The binder covers a largely hydrophobic patch near the C-terminal end of the target sequence, where a helix lies beside an exposed strand edge and a loop connects the two. The target is a ribonuclease inhibitor-like protein from the sardine Sardina pilchardus, possibly a single domain of it.

Target sequence: MVLIYQGTLLAECKLSEKSCGIVAAVLQSPNSLIELDLSHNDLGDSGVHLLSKGLSSPCCKLQTLRLSNCDISNEGYVCLALALMLNPSCVKELDVNNNHPGKSAQKLLSATLEDPHRKAEALQLAECKLSEKSFGIVAAVLQSPNCMIELDLSHNDLGDSGVQLLSKGLSSPHCKLQTLSFL

Starting minibinder: EKYKLTFPRFEGDEEIEFQAGPNTTLRFTKNKDDNTVSFVIKNGDDTKYYVFPATNEHNGLIFLLVFRELRKR

The two are predicted to dock like this:
């Protein structure tokens, strides 16, 4: 049973990816949720991607998020970092201990959290095994006010859908990108 | 190898050319008469020519065209 108020503790509740969709929907609606603990649930990168849609919403006022031991890897960390760029005022405290990120994804998330403005000028996402989910969020960042000058997406399988999503972002009047690396 | 696309900023320049990859060059020419940009992509021996309005929206189209030409290889 989901408790929705200033603090919600859902740790060790055998929650799944589907549960992340429900939580994300709550975060996308008017709410007063300040703290959310989803630790020790097997969410995976797919669950974190759904949660990231909620985190990026202007309705999300969350300040503390705990995702310790949630089977999160490289793409999940990228999704979190990008969502925090889209909503810079949320999640001042993030616990992602006991997960499985790659080194560059971990550095990206840490750098994003430490930047009070969350306005990266360069994103190095080469060889991150990104999927259509991530390209959609990247495009959303380009379509929002941003400072991004350089984006490296080389050695990720863009596919036709990834190319279409990125093209929308690149066409945005907010896009300041000067260099895009790919293939 | 990876490919790199630079999006031109025409601030006084009327033509910009660069290498996007090992066998791929791109050339952009601003046409003052009708406010358009000519885009030439040379991929090996294959050359394609495109013209589009000089607007902020052309970056997405440039990316699509470059990606399509590179995929033909």
């Amino acid at each position: 049973m989901v408790l929705i108020y200033q603090g919600t503790l859902l740790a060790e509740c055998k929650l799944s990816e589907k549960s992340c969709g429900i939580v994300a929907a709550v975060l996308q609606s008017p709410n007063s949720l300040i703290e959310l603990d989803l630790s020790h649930n097997d969410l995976g990168d797919s669950g974190v991607h759904l949660l990231s849609k909620g985190l990026s919403s202007p309705c999300c006022k969350l300040q503390t998020l705990r995702l310790s031991n949630c089977d999160i890897s490289n793409e999940g960390y990228v999704c979190l970092a990008l969502a925090l760029m889209l909503n810079p005022s949320c999640v001042k405290e993030l616990d992602v201990n006991n997960n499985h990120p790659g080194k560059s994804a971990q550095k990206l998330l840490s750098a994003t959290l430490e930047d009070p403005h969350r306005k990266a000028e360069a994103l190095q996402l080469a060889e991150c095994k990104l999927s259509e989910k991530s390209f959609g969020i990247v495009a959303a960042v380009l379509q929002s006010p941003n400072c991004m000058i350089e984006l490296d997406l080389s050695h990720n399988d863009l596919g036709d859908s990834g190319v279409q999503l990125l093209s929308k972002g690149l066409s945005s009047p907010h896009c300041k990108l000067q260099t895009l690396s790919f293939l | 190898e990876k490919y790199k696309l630079t999006f031109p900023r025409f601030e006084g320049d009327e033509e910009i050319e660069f290498q996007a990859g090992p066998n791929t060059t791109l050339r952009f020419t601003k046409n003052k008469d009708d406010n358009t940009v000519s885009f030439v992509i040379k991929n090996g021996d294959d050359t394609k020519y495109y013209v589009f309005p000089a607007t902020n929206e052309h970056n997405g189209l440039i990316f699509l065209l470059v990606f399509r030409e590179l995929r033909k290889r």

The binder has 73 residues, so every residue numbered above 150 belongs to the target. The binder's first strand pairs with the target's backbone at L180 and F182, while its helix lays F63 and F67 against the patch. All structures and outcomes here are computed predictions, and none is a laboratory measurement. Each variant is built on the baseline, the best design so far, and its mutations carry forward only if it becomes the new baseline.

## Variant 1: N59R

N59, on the binder's helix, rests against target L170. Arginine here is expected to enhance affinity, and N59R enters the baseline. R59 keeps the L170 contact and adds a hydrogen bond to the backbone of C175. Its length probably lets it cover the leucine while reaching a carbonyl in the target's loop.

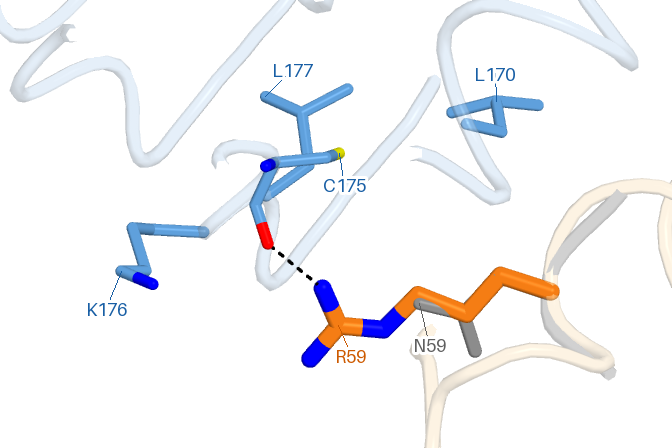
N59R with target L170, C175, K176 and L177, showing the old side chain in gray, the new one in orange and target residues in blue. These views use one predicted model apiece and draw its polar contacts as dashes; the text goes by what most predictions agree on, which may be fewer bonds.

## Variant 2: K2L+L70F

K2, in the binder's N-terminal loop, forms a salt bridge with D152 and touches S154, while L70 on the helix meets F182 and L183. Predicted affinity falls. L2 only grazes the target, and F70 retains L183 but loses F182. Either the missing charge or a poor fit of the larger ring could be responsible.

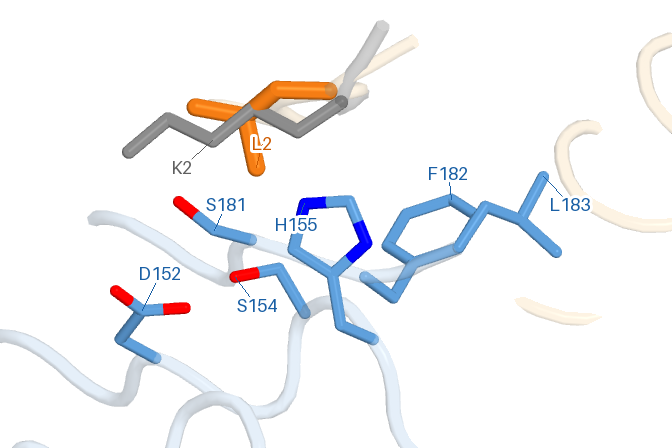
K2L among target D152, S154, H155 and S181 to L183.

## Variant 3: K2V+L5N

These mutations replace K2, the partner of target D152, and L5, whose backbone pairs with L180. The result is a large fall in predicted affinity. V2 has no stable contact, and N5 bonds to F182 in place of binder Y3, which loses its hold on F182 and L183. The strand appears to slip out of register, perhaps because position 5 needs a hydrophobic side chain.

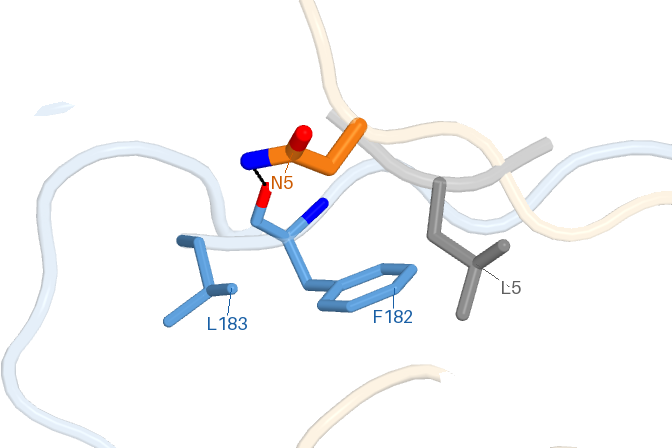
L5N near target F182 and L183, with the old binder superimposed on the new pose.

## Variant 4: T6G+E57R

T6 on the binder's strand brushes Q178 and T179, and E57, in the loop before the helix, bonds to S171 through its backbone. Together the mutations are expected to reduce affinity. R57 keeps that bond and G6 still skims Q178, so the contacts explain little. Glycine may loosen the strand, although the charge reversal could also matter.

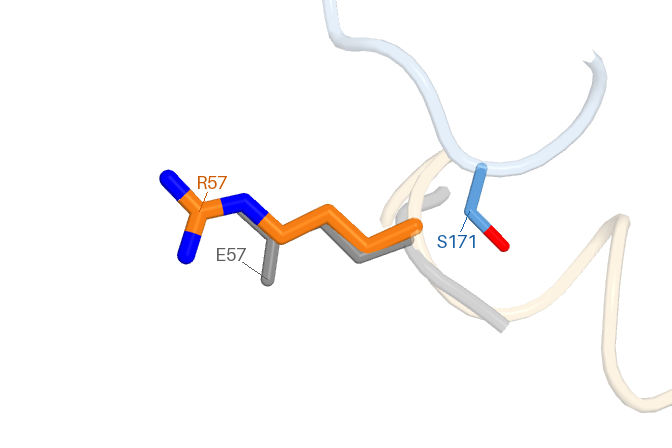
E57R beside target S171.

## Variant 5: L70E

L70, late in the binder's helix, lies against target F182 and L183. With glutamate there, predicted affinity drops. E70 reaches only L183, as F70 did. Leucine probably fits this nonpolar spot better than a carboxylate, which is costly to withdraw from water.

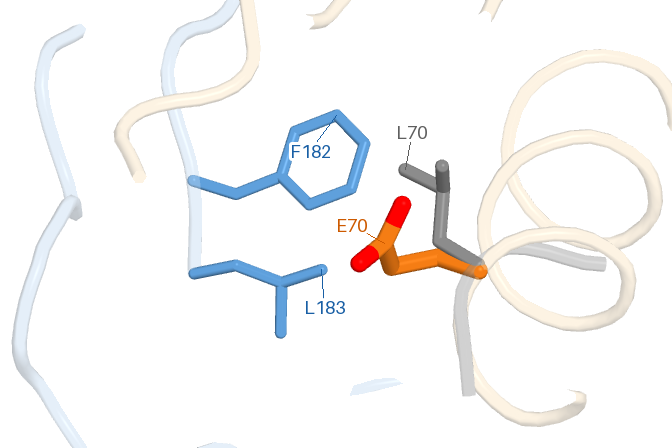
L70E with target F182 and L183.

## Variant 6: E1I+L5I

E1 makes only glancing contact with H155 and L183, and L5 pairs with the backbone of L180. Predicted affinity rises, and both mutations join the baseline. I1 remains peripheral, whereas I5 keeps the pairing and also contacts F182. Binder R59 now touches K176 too. Isoleucine's preference for strands and its added packing offer a plausible reason, but neither mutation is tested alone.

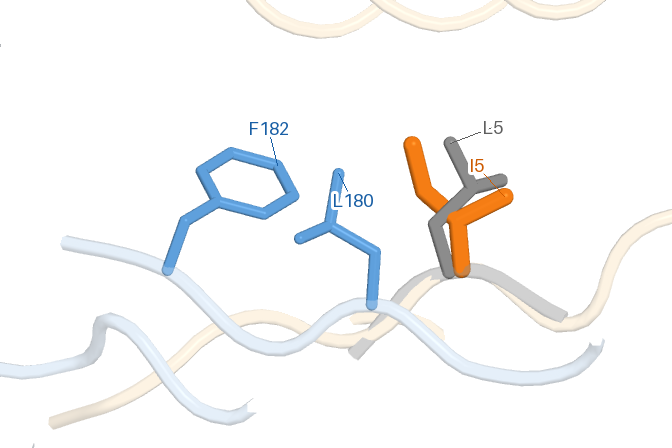
L5I next to target L180 and F182.

## Variant 7: F7T+G60T

F7, just past the binder's first strand, nestles against L177, Q178 and L180 and pairs with the backbone of Q178. On the helix, the backbone of G60 bonds to S167 in this baseline. Predicted affinity falls steeply. The binder cannot be placed reliably, so no new contacts can be read. Losing the ring may leave a hollow, and threonine at 60 may crowd the target's helix.

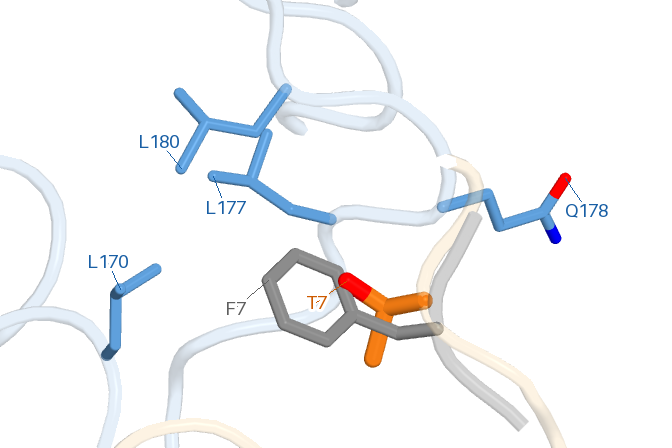
F7T with target L170, L177, Q178 and L180.

## Variant 8: K2I+K4L+F63I

K2 pairs with D152, K4 leans on T179, and F63 spans the target's helix and strand, touching V163, L166, S167, L170, L180 and F182. This combination is expected to reduce affinity. I2 touches S154 and H155 without a salt bridge, L4 hardly engages, and I63 no longer reaches V163 or L166. Binder F67 also loses F182 and L183. Thinner central packing is one likely cost, though the lysines may contribute.

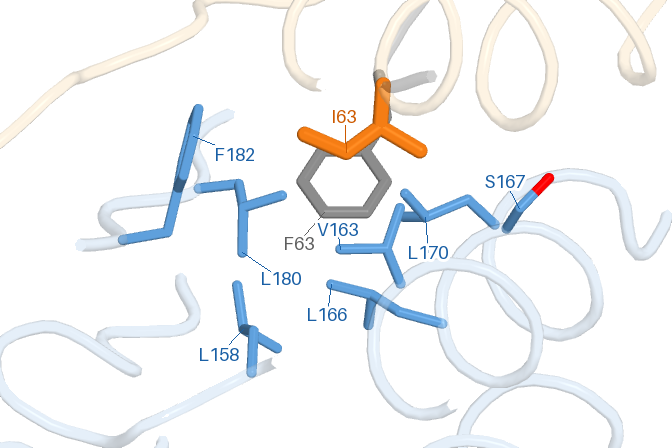
F63I among target V163, L166, S167, L170, L180 and F182.

## Variant 9: K4R+L61N+L64R

K4 contacts T179, while on the binder's helix L61 skims S167 and S171 and L64 rests on S167. Predicted affinity is essentially unchanged, so the baseline stays. R4 adds a hydrogen bond to S181, N61 makes no lasting contact, and R64 shifts to V163. These positions may be tolerant, or gains and losses may cancel.

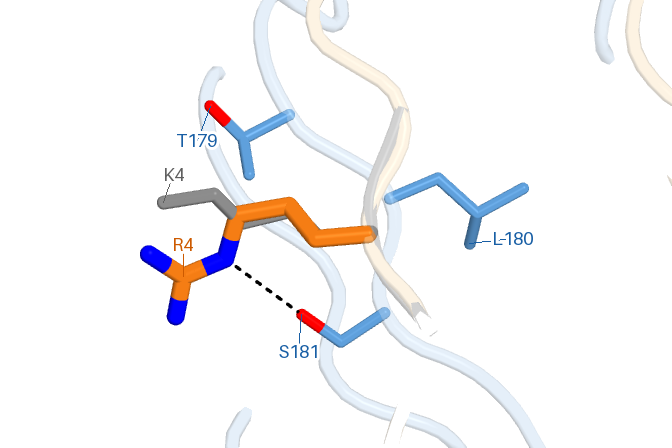
K4R alongside target T179, L180 and S181.

## Variant 10: I1P+K2R+E57T

I1 grazes H155 and L183, K2 bridges to D152 and touches S154 and S181, and the backbone of E57 bonds to S171. The trio is expected to enhance affinity and becomes the baseline. P1 settles on S181, R2 moves to L183, and binder R59 gains L177, while T57 has no stable contact. The new packing may outweigh the lost bonds to D152 and S171, but no single mutation can take the credit.

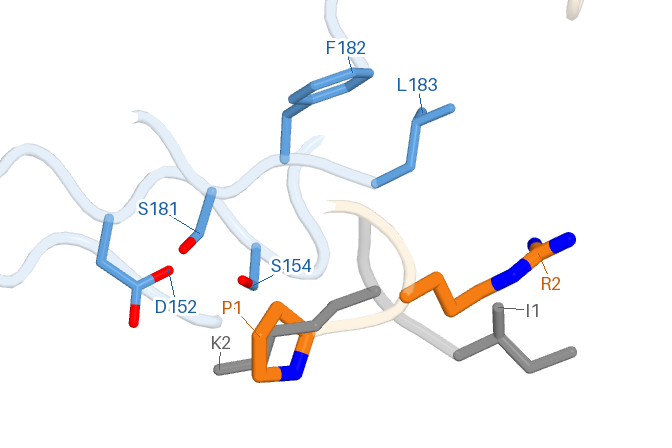
K2R and I1P with target D152, S154 and S181 to L183.

## Variant 11: F7E+L61T

F7 covers L177, Q178 and L180, whereas L61 only brushes S167 and S171. A sharp fall in predicted affinity follows. E7 preserves the backbone bond and contact with Q178 but loses both leucines, and binder R59 stops packing against K176 and L177. T61 stays marginal, so the likelier cause is a charge where a ring covered hydrophobic surface.

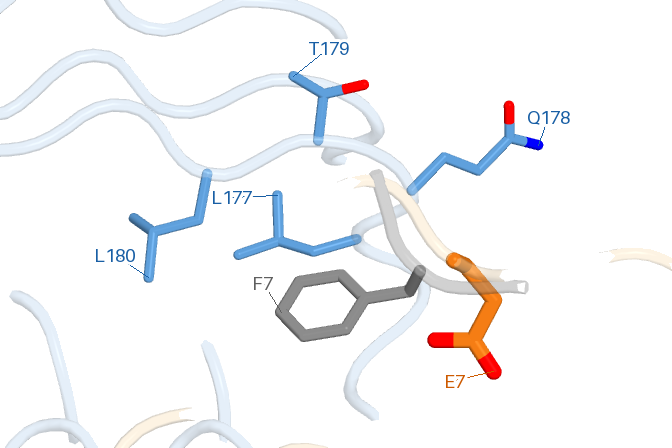
F7E beside target L177 to L180.

## Variant 12: F28L+R71K

F28, in the binder's third strand, has no persistent target contact, and R71 on the helix forms a salt bridge with D160. The pair is expected to reduce affinity greatly. K71 keeps the bridge and L28 stays off the interface. Binder R9 loses Q178, which hardly explains so large a change. F28 may support the binder's fold, or arginine may engage D160 better than lysine.

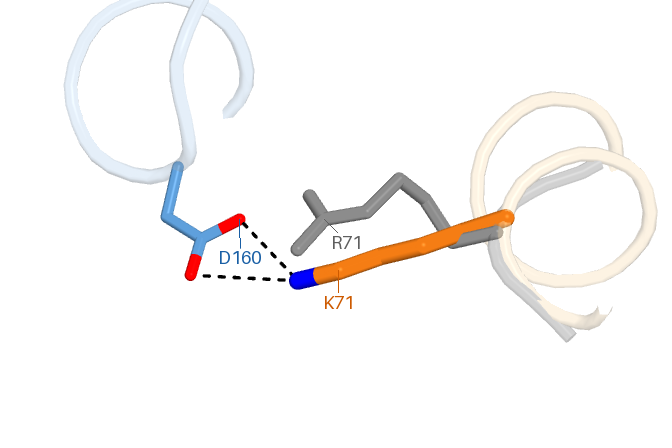
R71K with target D160.

## Variant 13: P1T+R59M

P1 sits on S181. R59 lies along L170, C175, K176 and L177, hydrogen bonding to the backbones of C175 and L177. Predicted affinity declines. T1 merely grazes H155, and M59 retains much of the packing but cannot donate those hydrogen bonds. This suggests that arginine's polar tip matters, although losing the proline may also count.

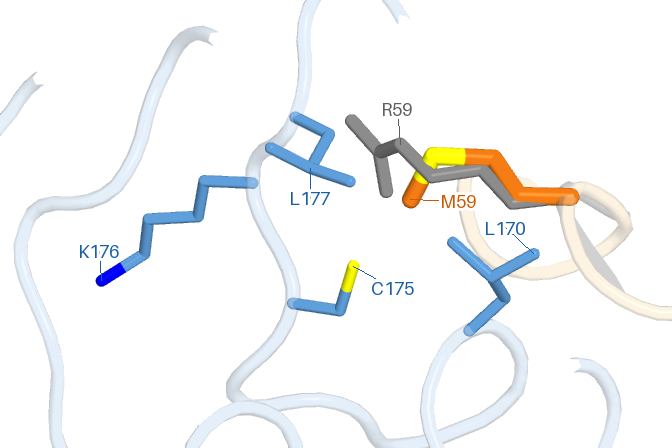
R59M near target L170 and C175 to L177.

## Variant 14: F67Y

F67 on the binder's helix contacts L158, V163, F182 and L183. Adding a hydroxyl leaves predicted affinity about level, and the mutation is not kept. Y67 holds L158 and V163 but gives up F182 and L183. An aromatic ring over the first pair may be enough.

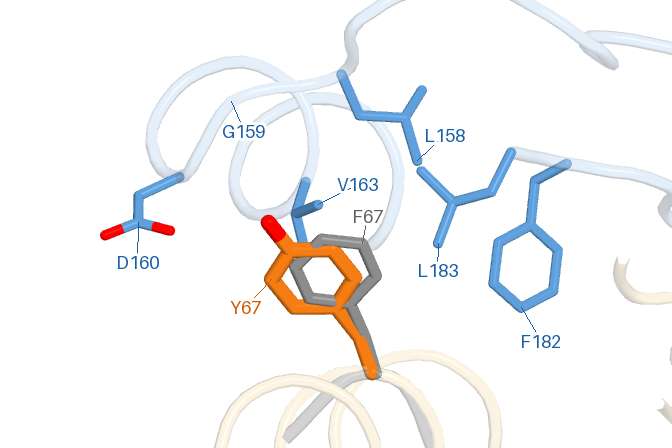
F67Y among target L158, G159, D160, V163, F182 and L183.

## Variant 15: K4L+R59V

K4 lies against T179, and R59 reaches across L170 to bond with the target's loop. Here predicted affinity falls a long way. L4 moves to S181, and V59 touches only L170. Valine is too short to reach the loop and is a poor helix former, which probably matters, though K4L may share the blame.

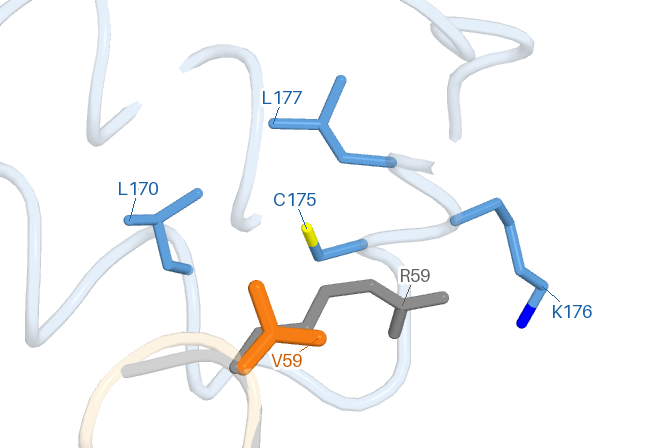
R59V with target L170 and C175 to L177.

## Variant 16: Y3F+R59I+F67V

Y3 pairs with the backbone of F182 and contacts F182 and L183, R59 grips the target's loop, and F67 covers L158, V163, F182 and L183. These changes are expected to reduce affinity. F3 reproduces the tyrosine's contacts, but I59 keeps only L170, and V67 loses L158 and L183. The shortened helix side chains are the more probable cause.

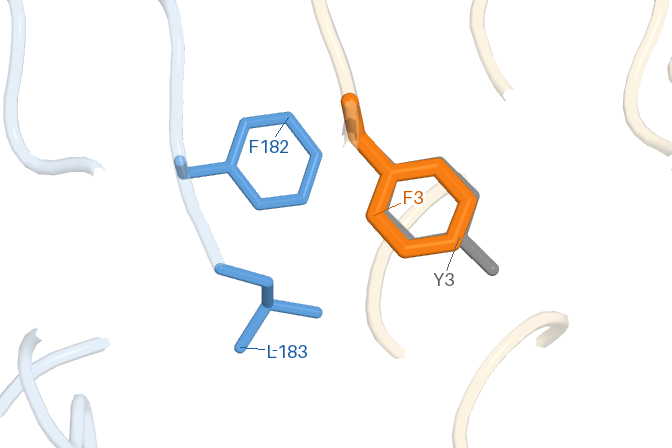
Y3F against target F182 and L183.

## Variant 17: V37I+L64R+F67Y

V37, in the binder's fourth strand, makes no regular target contact. L64 touches S167, and F67 meets L158, V163, F182 and L183. Predicted affinity holds roughly steady, leaving the baseline in place. I37 remains off the interface, R64 rests on S167, and Y67 again keeps L158 and V163. As in variants 9 and 14, arginine at 64 and tyrosine at 67 appear tolerated.

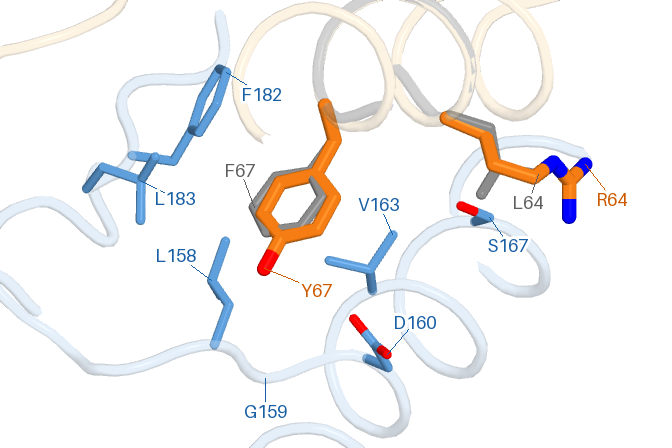
F67Y and L64R with target L158, V163, S167, F182 and L183.

## Variant 18: F7Y+F63L+L64F

F7 lies on L177, Q178 and L180, F63 fills the center of the patch, and L64 meets S167. There is little change in predicted affinity, and the baseline stands. Y7 keeps only the backbone bond to Q178, L63 loses L166 and S167, and F64 skims V163 and S167, while binder F67 gains G159. The sparser contacts do not explain the outcome, though retaining aromatic and hydrophobic character may help.

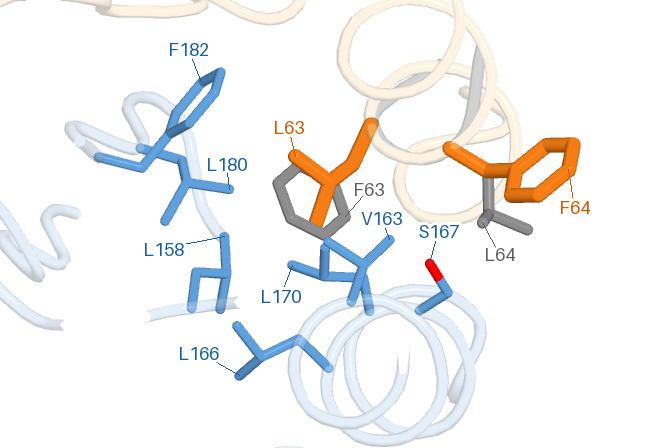
F63L and L64F among target V163, L166, S167, L170, L180 and F182.

## What the target wants

The best design is variant 10, which differs from the start by E1P+K2R+L5I+E57T+N59R. Its interface is modelled with confidence, and its predicted affinity is far above that of the starting binder.

Final sequence: PRYKITFPRFEGDEEIEFQAGPNTTLRFTKNKDDNTVSFVIKNGDDTKYYVFPATNTHRGLIFLLVFRELRKR

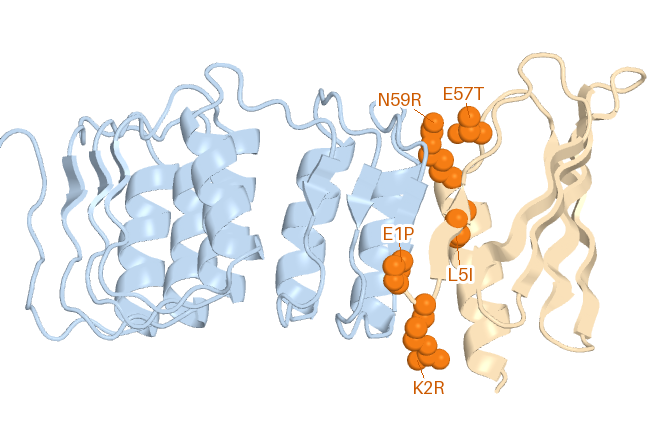
The final complex, with the target in pale blue, the binder in pale orange and side chains that differ from the start as orange spheres.

The predictions favor a binder that extends the target's sheet, with the backbones of binder positions 3, 5 and 7 paired to F182, L180 and Q178. Aromatic residues suit 3 and 7, and a hydrophobic strand former suits 5. Proline and arginine at the N-terminus are favored together with threonine at 57, even without a salt bridge to D152.

On the binder's helix, the clearest preference is arginine at 59, which covers L170 and bonds to the backbone of the target's loop. The predictions also favor a large hydrophobic residue at 63, an aromatic ring at 67 and leucine at 70, while 64 appears permissive. G60, F28 and R71, the partner of D160, are best retained, although each is changed only alongside another mutation.

Predicted affinity is lower with glutamate at 70, and in combinations that put threonine or glutamate at 7, asparagine at 5, glycine at 6, or nonpolar residues at 2, 4 or 59, so these are the substitutions to avoid.